Client: The target is the sensor of an ECF-type sigma factor, from Bacteroidota.

Target sequence: MNTNNSIRILILFLLTTTFFYGQNRPIRDKIKTLKVAFITERLSLTSEEAQVFWPIYNEHEDKIEAIKRKERREIRAKLMNFDELSEKQADALLNDLIALENEKHQLNVNFMEKMSKAITSKKTFLLIKAEEDFKKRLLKEMRDRRRSGG

Starting minibinder: MTIEEAAEDIYDFLDNDDEMDEDEKEILKDLAEDVLDSLEDGDDERARAAAIMLIAFADFFNGQGNIFLDALLSELDYALQNQ

Computed backbone of the complex, before any changes:
């Protein structure tokens, strides 16, 4: 089966089934499922490579998501009342944001180092491109669906 | 904040944003319009489905990005959970 056709079928299936469940978490999991299929194909991961690659990839994704949840919980809620913040409170929030940005940066550096040792530097660059290409493919499928039906 | 007010705020944020990719903004603004149009039609189920899609795709495209957009998305999510 053509990889492009398989991805189109998966996106349509995920979008149609979402109406019945009514929650955004299942959509996020479905996007992750589509990305897994896309990356596996684009990197031509063997079964042996996948066994090393995916634990590293998934651990990184989980850590980044945890930082995003922390940012939403601890910084963003306070910024919703920005006009009520004192300068001291704003300074403390900015320091917390800077600390989270530093943590994200370090996670990204550690990921690239660990991944290059696990699958080579060339395949690590292929991963970077595959993630960009998945984003573009998802956008294209969403635009095509809206032009076709609506 | 209501689903309608949150969707309007997200649309307005995206409309004034200069940093996000234009193709990404256009898709997200279309989803926000779907929410508002569905509410105008009285189709709350369609509105909620569109809002769920808006949150999921905006979270994906926003990545490690704009904290103010994340705040607006959280308000929409809160509105969905409490109606």
């Amino acid at each position: 089966m053509n990889t492009n056709n398989s991805i189109r079928i998966l996106i349509l299936f995920l979008l149609t089934t979402t109406f019945f469940y009514g929650q955004n978490r299942p959509i996020r999991d479905k996007i992750k499922t589509l990305k897994v299929a896309f990356i596996t194909e684009r990197l031509s991961l063997t079964s042996e490579e996948a066994q090393v690659f995916w634990p590293i990839y998934n651990e990184h994704e989980d850590k980044i998501e945890a930082i995003k949840r922390k940012e939403r919980r601890e910084i963003r809620a306070k910024l919703m009342n920005f006009d009520e913040l004192s300068e001291k409170q704003a300074d403390a929030l900015l320091n917390d944001l800077i600390a989270l940005e530093n943590e994200k940066h370090q996670l990204n550096v550690n990921f690239m180092e660990k991944m290059s040792k696990a699958i080579t530097s060339k395949k690590t660059f292929l991963l970077i491109k595959a993630e960009e290409d998945f984003k573009k493919r998802l956008l294209k499928e969403m635009r095509d669906r809206r032009r076709s039906g609506g | 904040m209501t689903i309608e007010e949150a969707a309007e705020d997200i649309y307005d944020f995206l409309d004034n944003d200069d940093e996000m990719d234009e193709d990404e903004k256009e898709i997200l603004k279309d989803l926000a319009e779907d929410v508002l149009d569905s509410l105008e039609d009285g189709d709350d189920e369609r509105a909620r489905a569109a809002a769920i899609m808006l949150i999921a795709f905006a979270d994906f495209f926003n990545g490690q990005g704009n904290i103010f957009l994340d705040a607006l998305l959280s308000e929409l999510d809160y509105a969905l959970q409490n109606q």

Consultant: All structures and outcomes here are computed predictions, not measurements.

Client: The first variant is I52N, in the binder's third helix. How does it fare?

Consultant: It scores far above the starting design. The isoleucine rests against the target's G22, Q23, N24 and I27, where a loop runs into a helix. Asparagine stays against Q23 and N24 and adds hydrogen bonds to the backbone of G22 and N24 and to the N24 side chain. Its amide probably satisfies polar groups that a hydrocarbon can only cover. This variant becomes the template, the best design so far, on which further changes are made and judged.

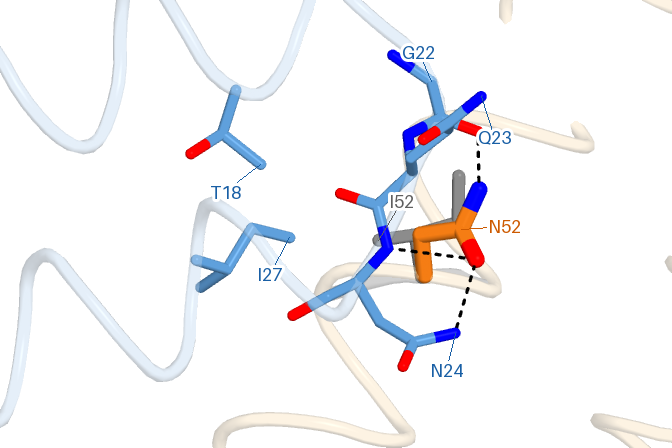
I52N beside target G22, Q23, N24 and I27, with the old side chain in gray, the new one in orange and target residues in blue. These views use one predicted model apiece and draw its polar contacts as dashes; some don't hold up in repeat predictions, and the text doesn't count them.

Client: What about F60V, farther along that helix?

Consultant: That is predicted to weaken binding greatly. The binder's F60 lies against target I31, F134, K135 and L138, a largely hydrophobic patch. Valine reaches only K135 and L138, the binder shifts, and its N52 loses the hydrogen bond to the target's N24 side chain. The ring seems necessary to span the patch.

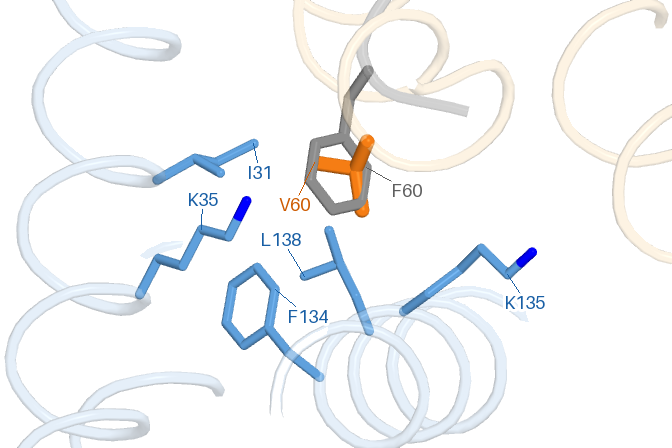
F60V with target I31, F134, K135 and L138.

Client: And F60Y at the same position?

Consultant: It scores below the template. Tyrosine touches the same target residues as phenylalanine, but the adjoining binder loop lets go: G63 loses its backbone hydrogen bond to target K68, and Q64 its contacts with target I64 and N108. The added hydroxyl may be awkward to accommodate, so an aromatic ring alone is not enough. F60 stays.

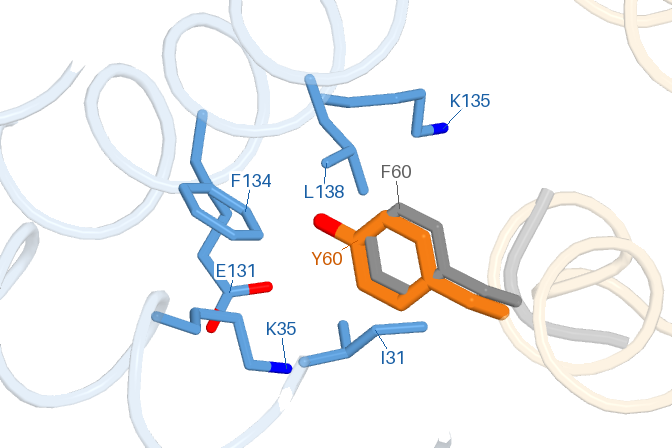
F60Y among target I31, F134, K135 and L138.

Client: Next door, what does F61N do?

Consultant: The variant is expected to be a much weaker binder. In the template, F61 meets the target's L138, L139 and M142, all nonpolar. With asparagine, the binder cannot be placed reliably, so there are no new contacts to interpret. A small polar amide is presumably a poor match for that greasy surface.

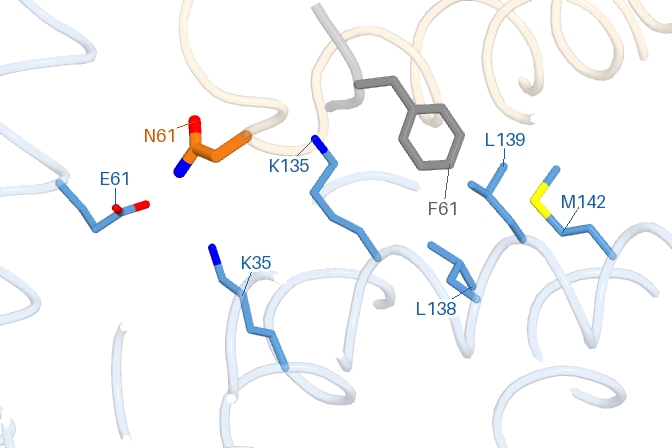
F61N laid onto the template's pose, near target L138, L139 and M142.

Client: How does E75A, in the fourth helix, compare?

Consultant: It is computed to be unfavorable. The glutamate lies against target M80, whereas alanine only grazes target R76. The binder's Q64 also loses its contacts with target I64 and N108. Alanine's shorter reach may be part of the cost.

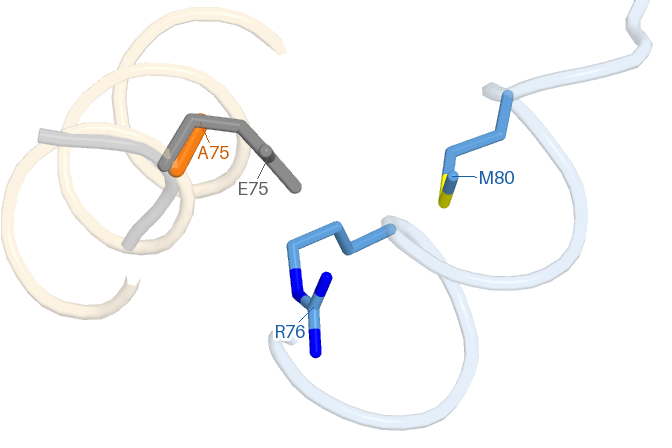
E75A near target R76 and M80.

Client: In the second helix, what happens with E24D?

Consultant: It scores far below the template. The binder's E24 forms a salt bridge with target K135 and leans on L139. Aspartate keeps the charge on a chain one carbon shorter, yet no dependable model of the complex emerges, which leaves the cause uncertain.

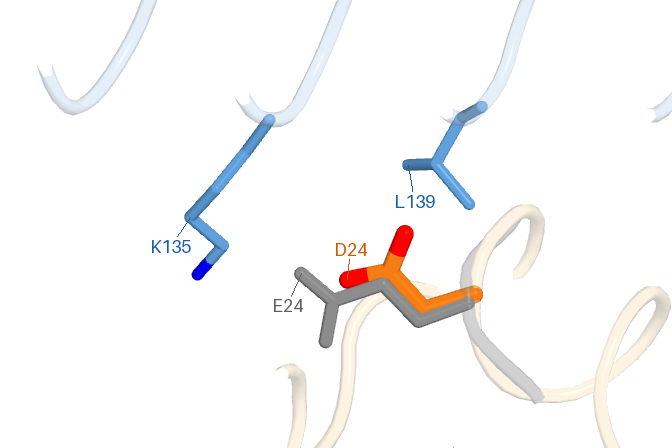
E24D superimposed on the template's pose, beside target K135 and L139.

Client: And E24A?

Consultant: That one scores about level with the template. Alanine still touches target L139 but gives up the bridge to K135, while the binder's E75 gains one to target R76. The K135 bridge therefore looks dispensable, and losing it cannot by itself explain the aspartate result. The template keeps E24.

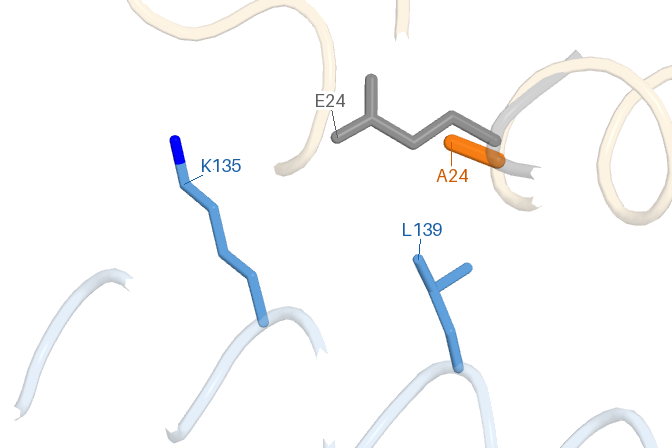
E24A beside target K135 and L139.

Client: Back at binder position 75, what about E75Y?

Consultant: It is expected to hurt. Tyrosine rests on target M80 as glutamate does, and elsewhere the binder's D59 comes close to the similarly charged target E65. Since alanine and tyrosine both fall short, touching M80 is apparently not sufficient. A negative charge near target R76 may matter, although this template shows no salt bridge between E75 and that arginine.

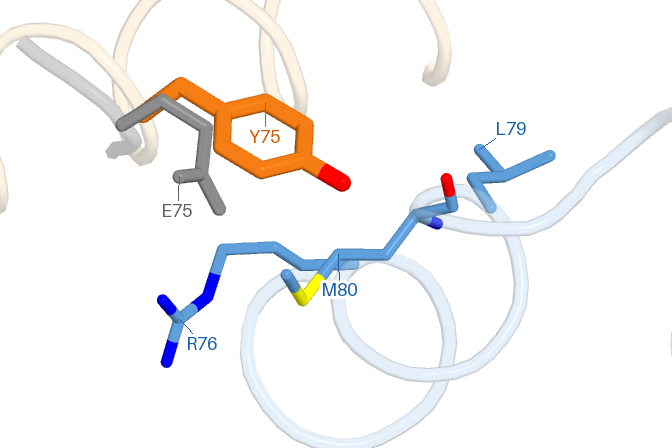
E75Y with target R76, L79 and M80.

Client: What is the prediction for F57I, in the third helix?

Consultant: The change is predicted to weaken binding. The binder's F57 reaches across a broad hydrophobic surface made of target L14, L15, I27, I31, L138 and M142. Isoleucine retains only M142. Both side chains are nonpolar, so the size and shape of the ring are probably what count.

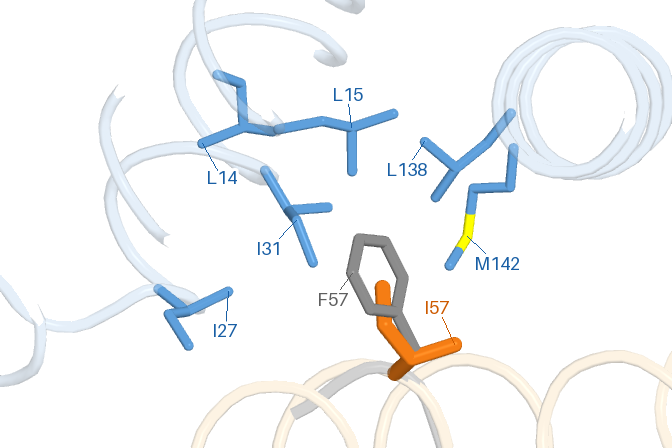
F57I amid target L14, L15, I27, I31, L138 and M142.

Client: Earlier in that helix, how does A49Y do?

Consultant: It scores below the template. Alanine sits against F19 in the target's loop, while tyrosine finds no lasting partner. The binder's D59 also loses its salt bridge to target K68, and its I27 and Q64 lose some packing. The large ring may not fit where a methyl group does.

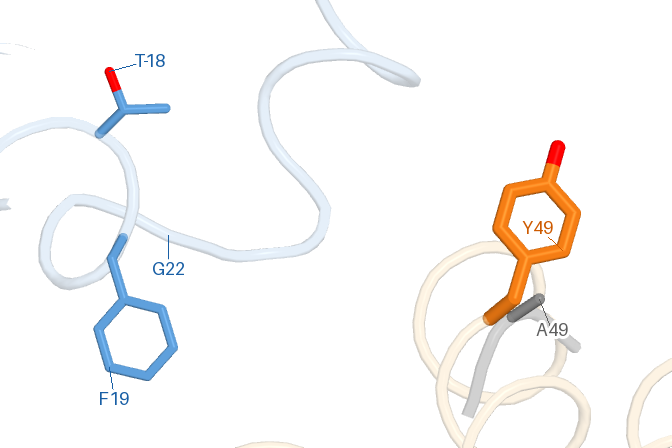
A49Y near target T18, F19 and G22.

Client: What about I67Y, in the fourth helix?

Consultant: Predicted binding is essentially unchanged. Isoleucine contacts target L79 and L97, and tyrosine contacts I75 and L97, so one hydrophobic partner replaces another. Elsewhere, binder E75 gains a salt bridge to target R76, while binder D59 approaches the like charge of target E65. The site seems to accept either bulky side chain, and I67 stays.

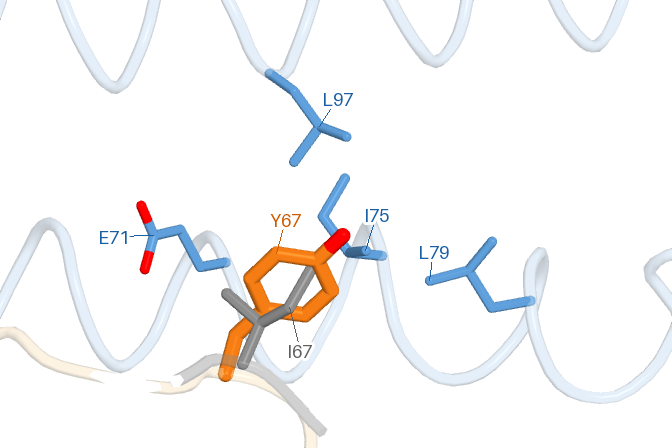
I67Y with target E71, I75, L79 and L97.

Client: And R46I, in the third helix?

Consultant: It is computed to be roughly neutral. The arginine has no consistent contact with the target, and isoleucine merely brushes target F19. This position appears to lie at the rim of the interface, where neither side chain contributes much. The change is not carried forward.

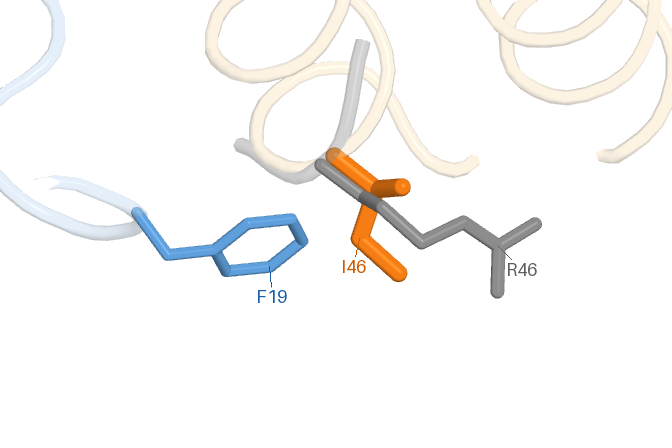
R46I near target F19.

Client: How does D23E, in the second helix, turn out?

Consultant: It scores about the same as the template. Aspartate makes a salt bridge with target R143, whereas glutamate engages that residue through a hydrogen bond involving the backbone. One polar contact seems to stand in for the other, and D23 remains.

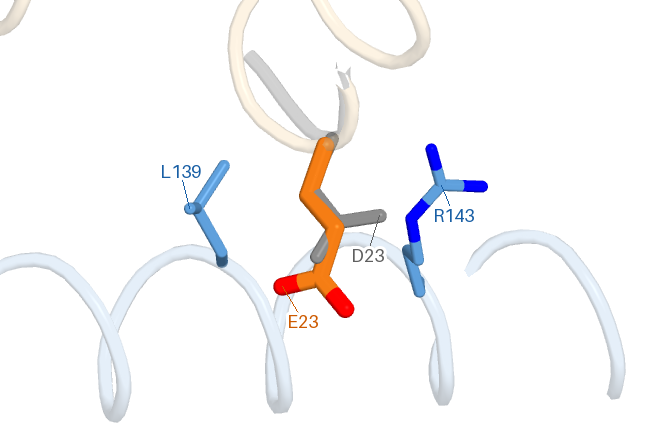
D23E beside target L139 and R143.

Client: What does S74D do in the fourth helix?

Consultant: It is predicted to strengthen binding. Serine hardly reaches the target's R72 and R76, but aspartate forms salt bridges with both. These arginines lie a helical turn apart, making a positive patch that plausibly suits a carboxylate. The binder's I67 also gains contact with target E71. S74D joins I52N in the template.

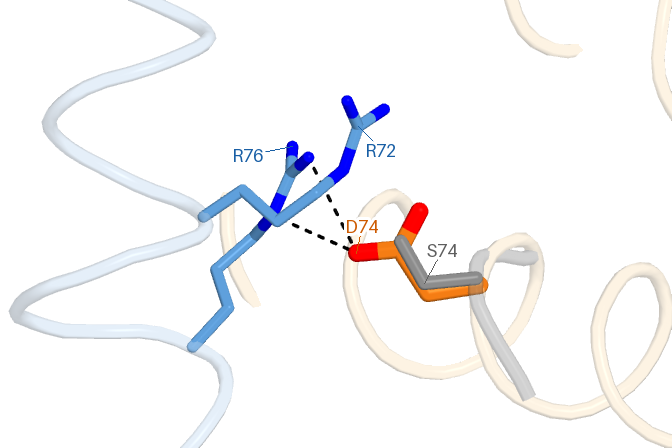
S74D with target R72 and R76.

Client: One turn away, what about D70A?

Consultant: It is expected neither to help nor to hurt. The binder's D70 has a salt bridge with target R76 but also sits near the negative target E71. Alanine removes both the attraction and the repulsion while still touching R76, so the effects may cancel. The template keeps D70.

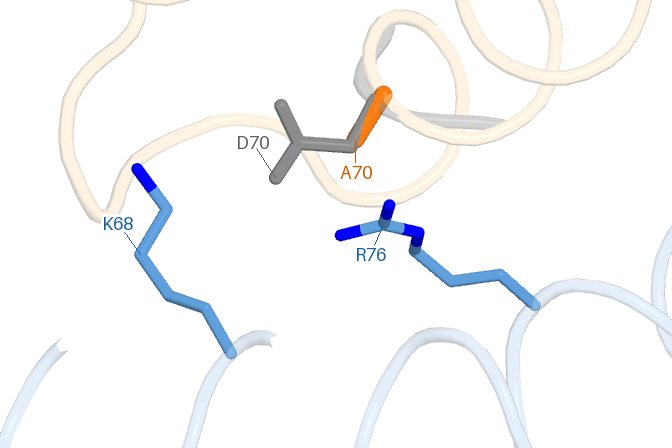
D70A near target K68 and R76.

Client: How does I27F, in the binder's second helix, compare?

Consultant: This variant is expected to be a stronger binder. Isoleucine lies against target L139, M142 and R143, and phenylalanine keeps those partners while extending to R146. Nearby, binder D30 stops packing against target R146, and binder F61 against target M142. The broader ring probably covers this helical face better, including the nonpolar stems of the arginines. I27F enters the template.

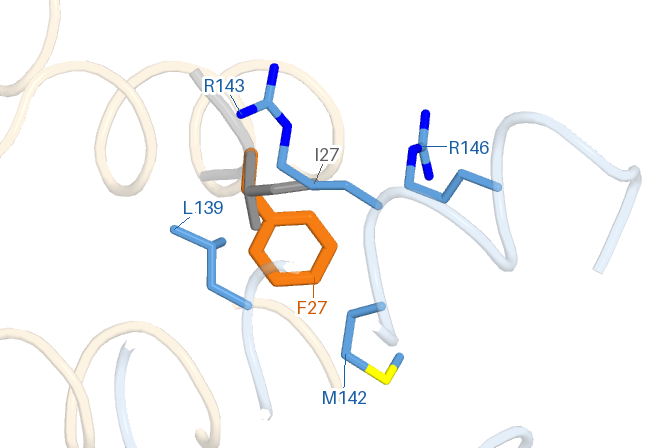
I27F against target L139, M142, R143 and R146.

Client: What happens with I55V, in the third helix?

Consultant: It scores on a par with the template. Both side chains rest on target N24, so isoleucine's extra carbon seems to add little. The binder's Q64 gains packing against target K104 without an evident net benefit, and I55 is retained.

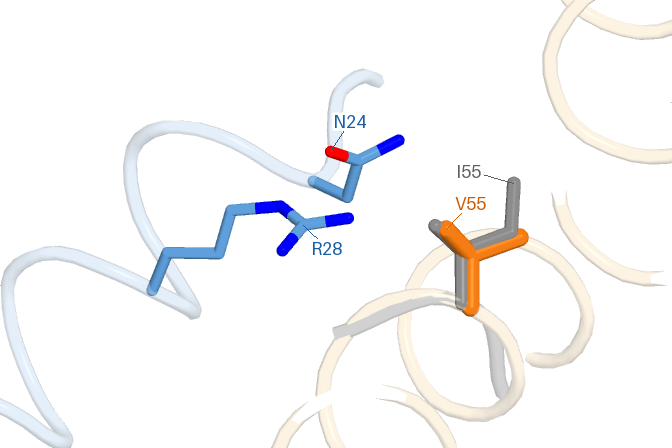
I55V beside target N24 and R28.

Client: And F27G, back in the second helix?

Consultant: That is computed to be unfavorable. The ring's contacts with target L139, M142, R143 and R146 shrink to a faint touch on M142, and binder D23 and E26 lose their salt bridges to R143. The binder's D30 and L31 pick up some packing, apparently too little to compensate. Glycine also tends to destabilize helices, which may add to the cost.

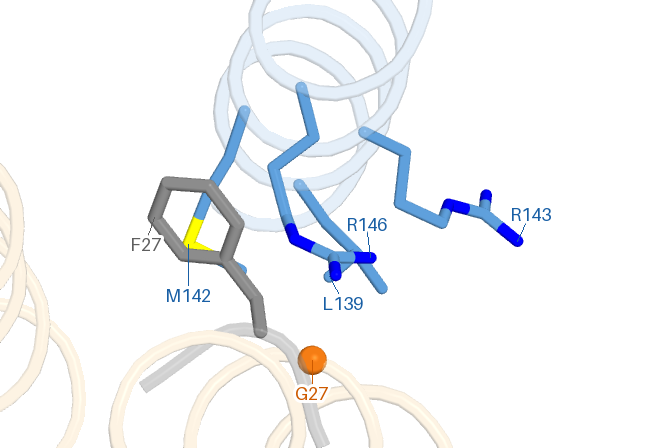
F27G with target L139, M142, R143 and R146.

Client: What about D23Y, in the same helix?

Consultant: It is expected to hurt. Aspartate both lies against target R143 and pairs with its charge, while tyrosine keeps only the packing. Among other shifts, binder E75 loses its salt bridge to target R76. Given that glutamate is tolerated at position 23 in an earlier template, an acidic side chain seems to be preferred beside R143.

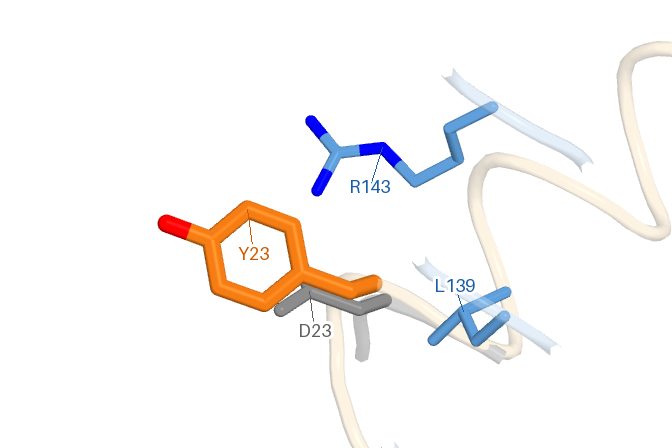
D23Y near target L139 and R143.

Client: Which design comes out best overall?

Consultant: The template carrying I27F/I52N/S74D. It scores far above the starting design, and its interface is predicted with confidence.

Final sequence: MTIEEAAEDIYDFLDNDDEMDEDEKEFLKDLAEDVLDSLEDGDDERARAAANMLIAFADFFNGQGNIFLDALLDELDYALQNQ

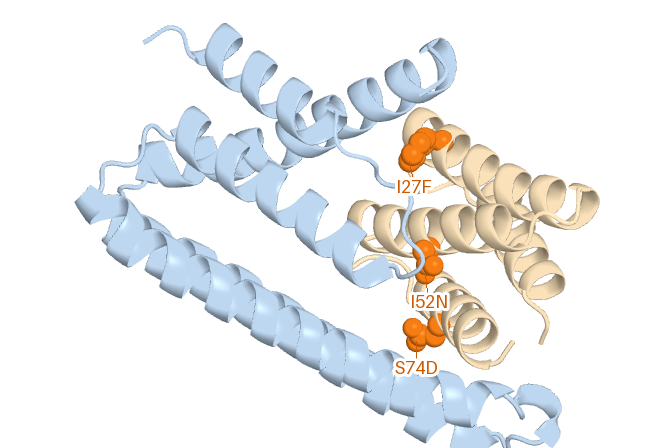
The whole final complex, with the target in pale blue, the binder in pale orange and the side chains changed by I27F/I52N/S74D as orange spheres.

Client: So what does this target want from a binder?

Consultant: The predictions favor a hydrophobic center built on phenylalanines at binder positions 57, 60 and 61, facing the target's I27, I31, F134, L138, L139 and M142. Another phenylalanine at binder position 27 extends that cover toward target R146.

Around the center, they favor matched polar groups: asparagine at binder position 52 to hydrogen-bond with target G22 and N24, aspartate at 74 and glutamate at 75 beside target R72 and R76, and an acidic residue at 23 beside target R143. In the final model, binder D59 also forms salt bridges with target R28 and K68, though no variant tests that position. Binder positions 46, 55, 67 and 70 each tolerate the one replacement tried.

The predictions argue against shrinking the phenylalanines, adding a hydroxyl at binder position 60, or placing tyrosine at 23, 49 or 75. They also disfavor alanine at 75 and aspartate at 24, even though alanine is tolerated at 24. Overall, they favor broad nonpolar rings on the target's hydrophobic surface, an amide where its loop meets the helix, and carboxylates within reach of its arginines.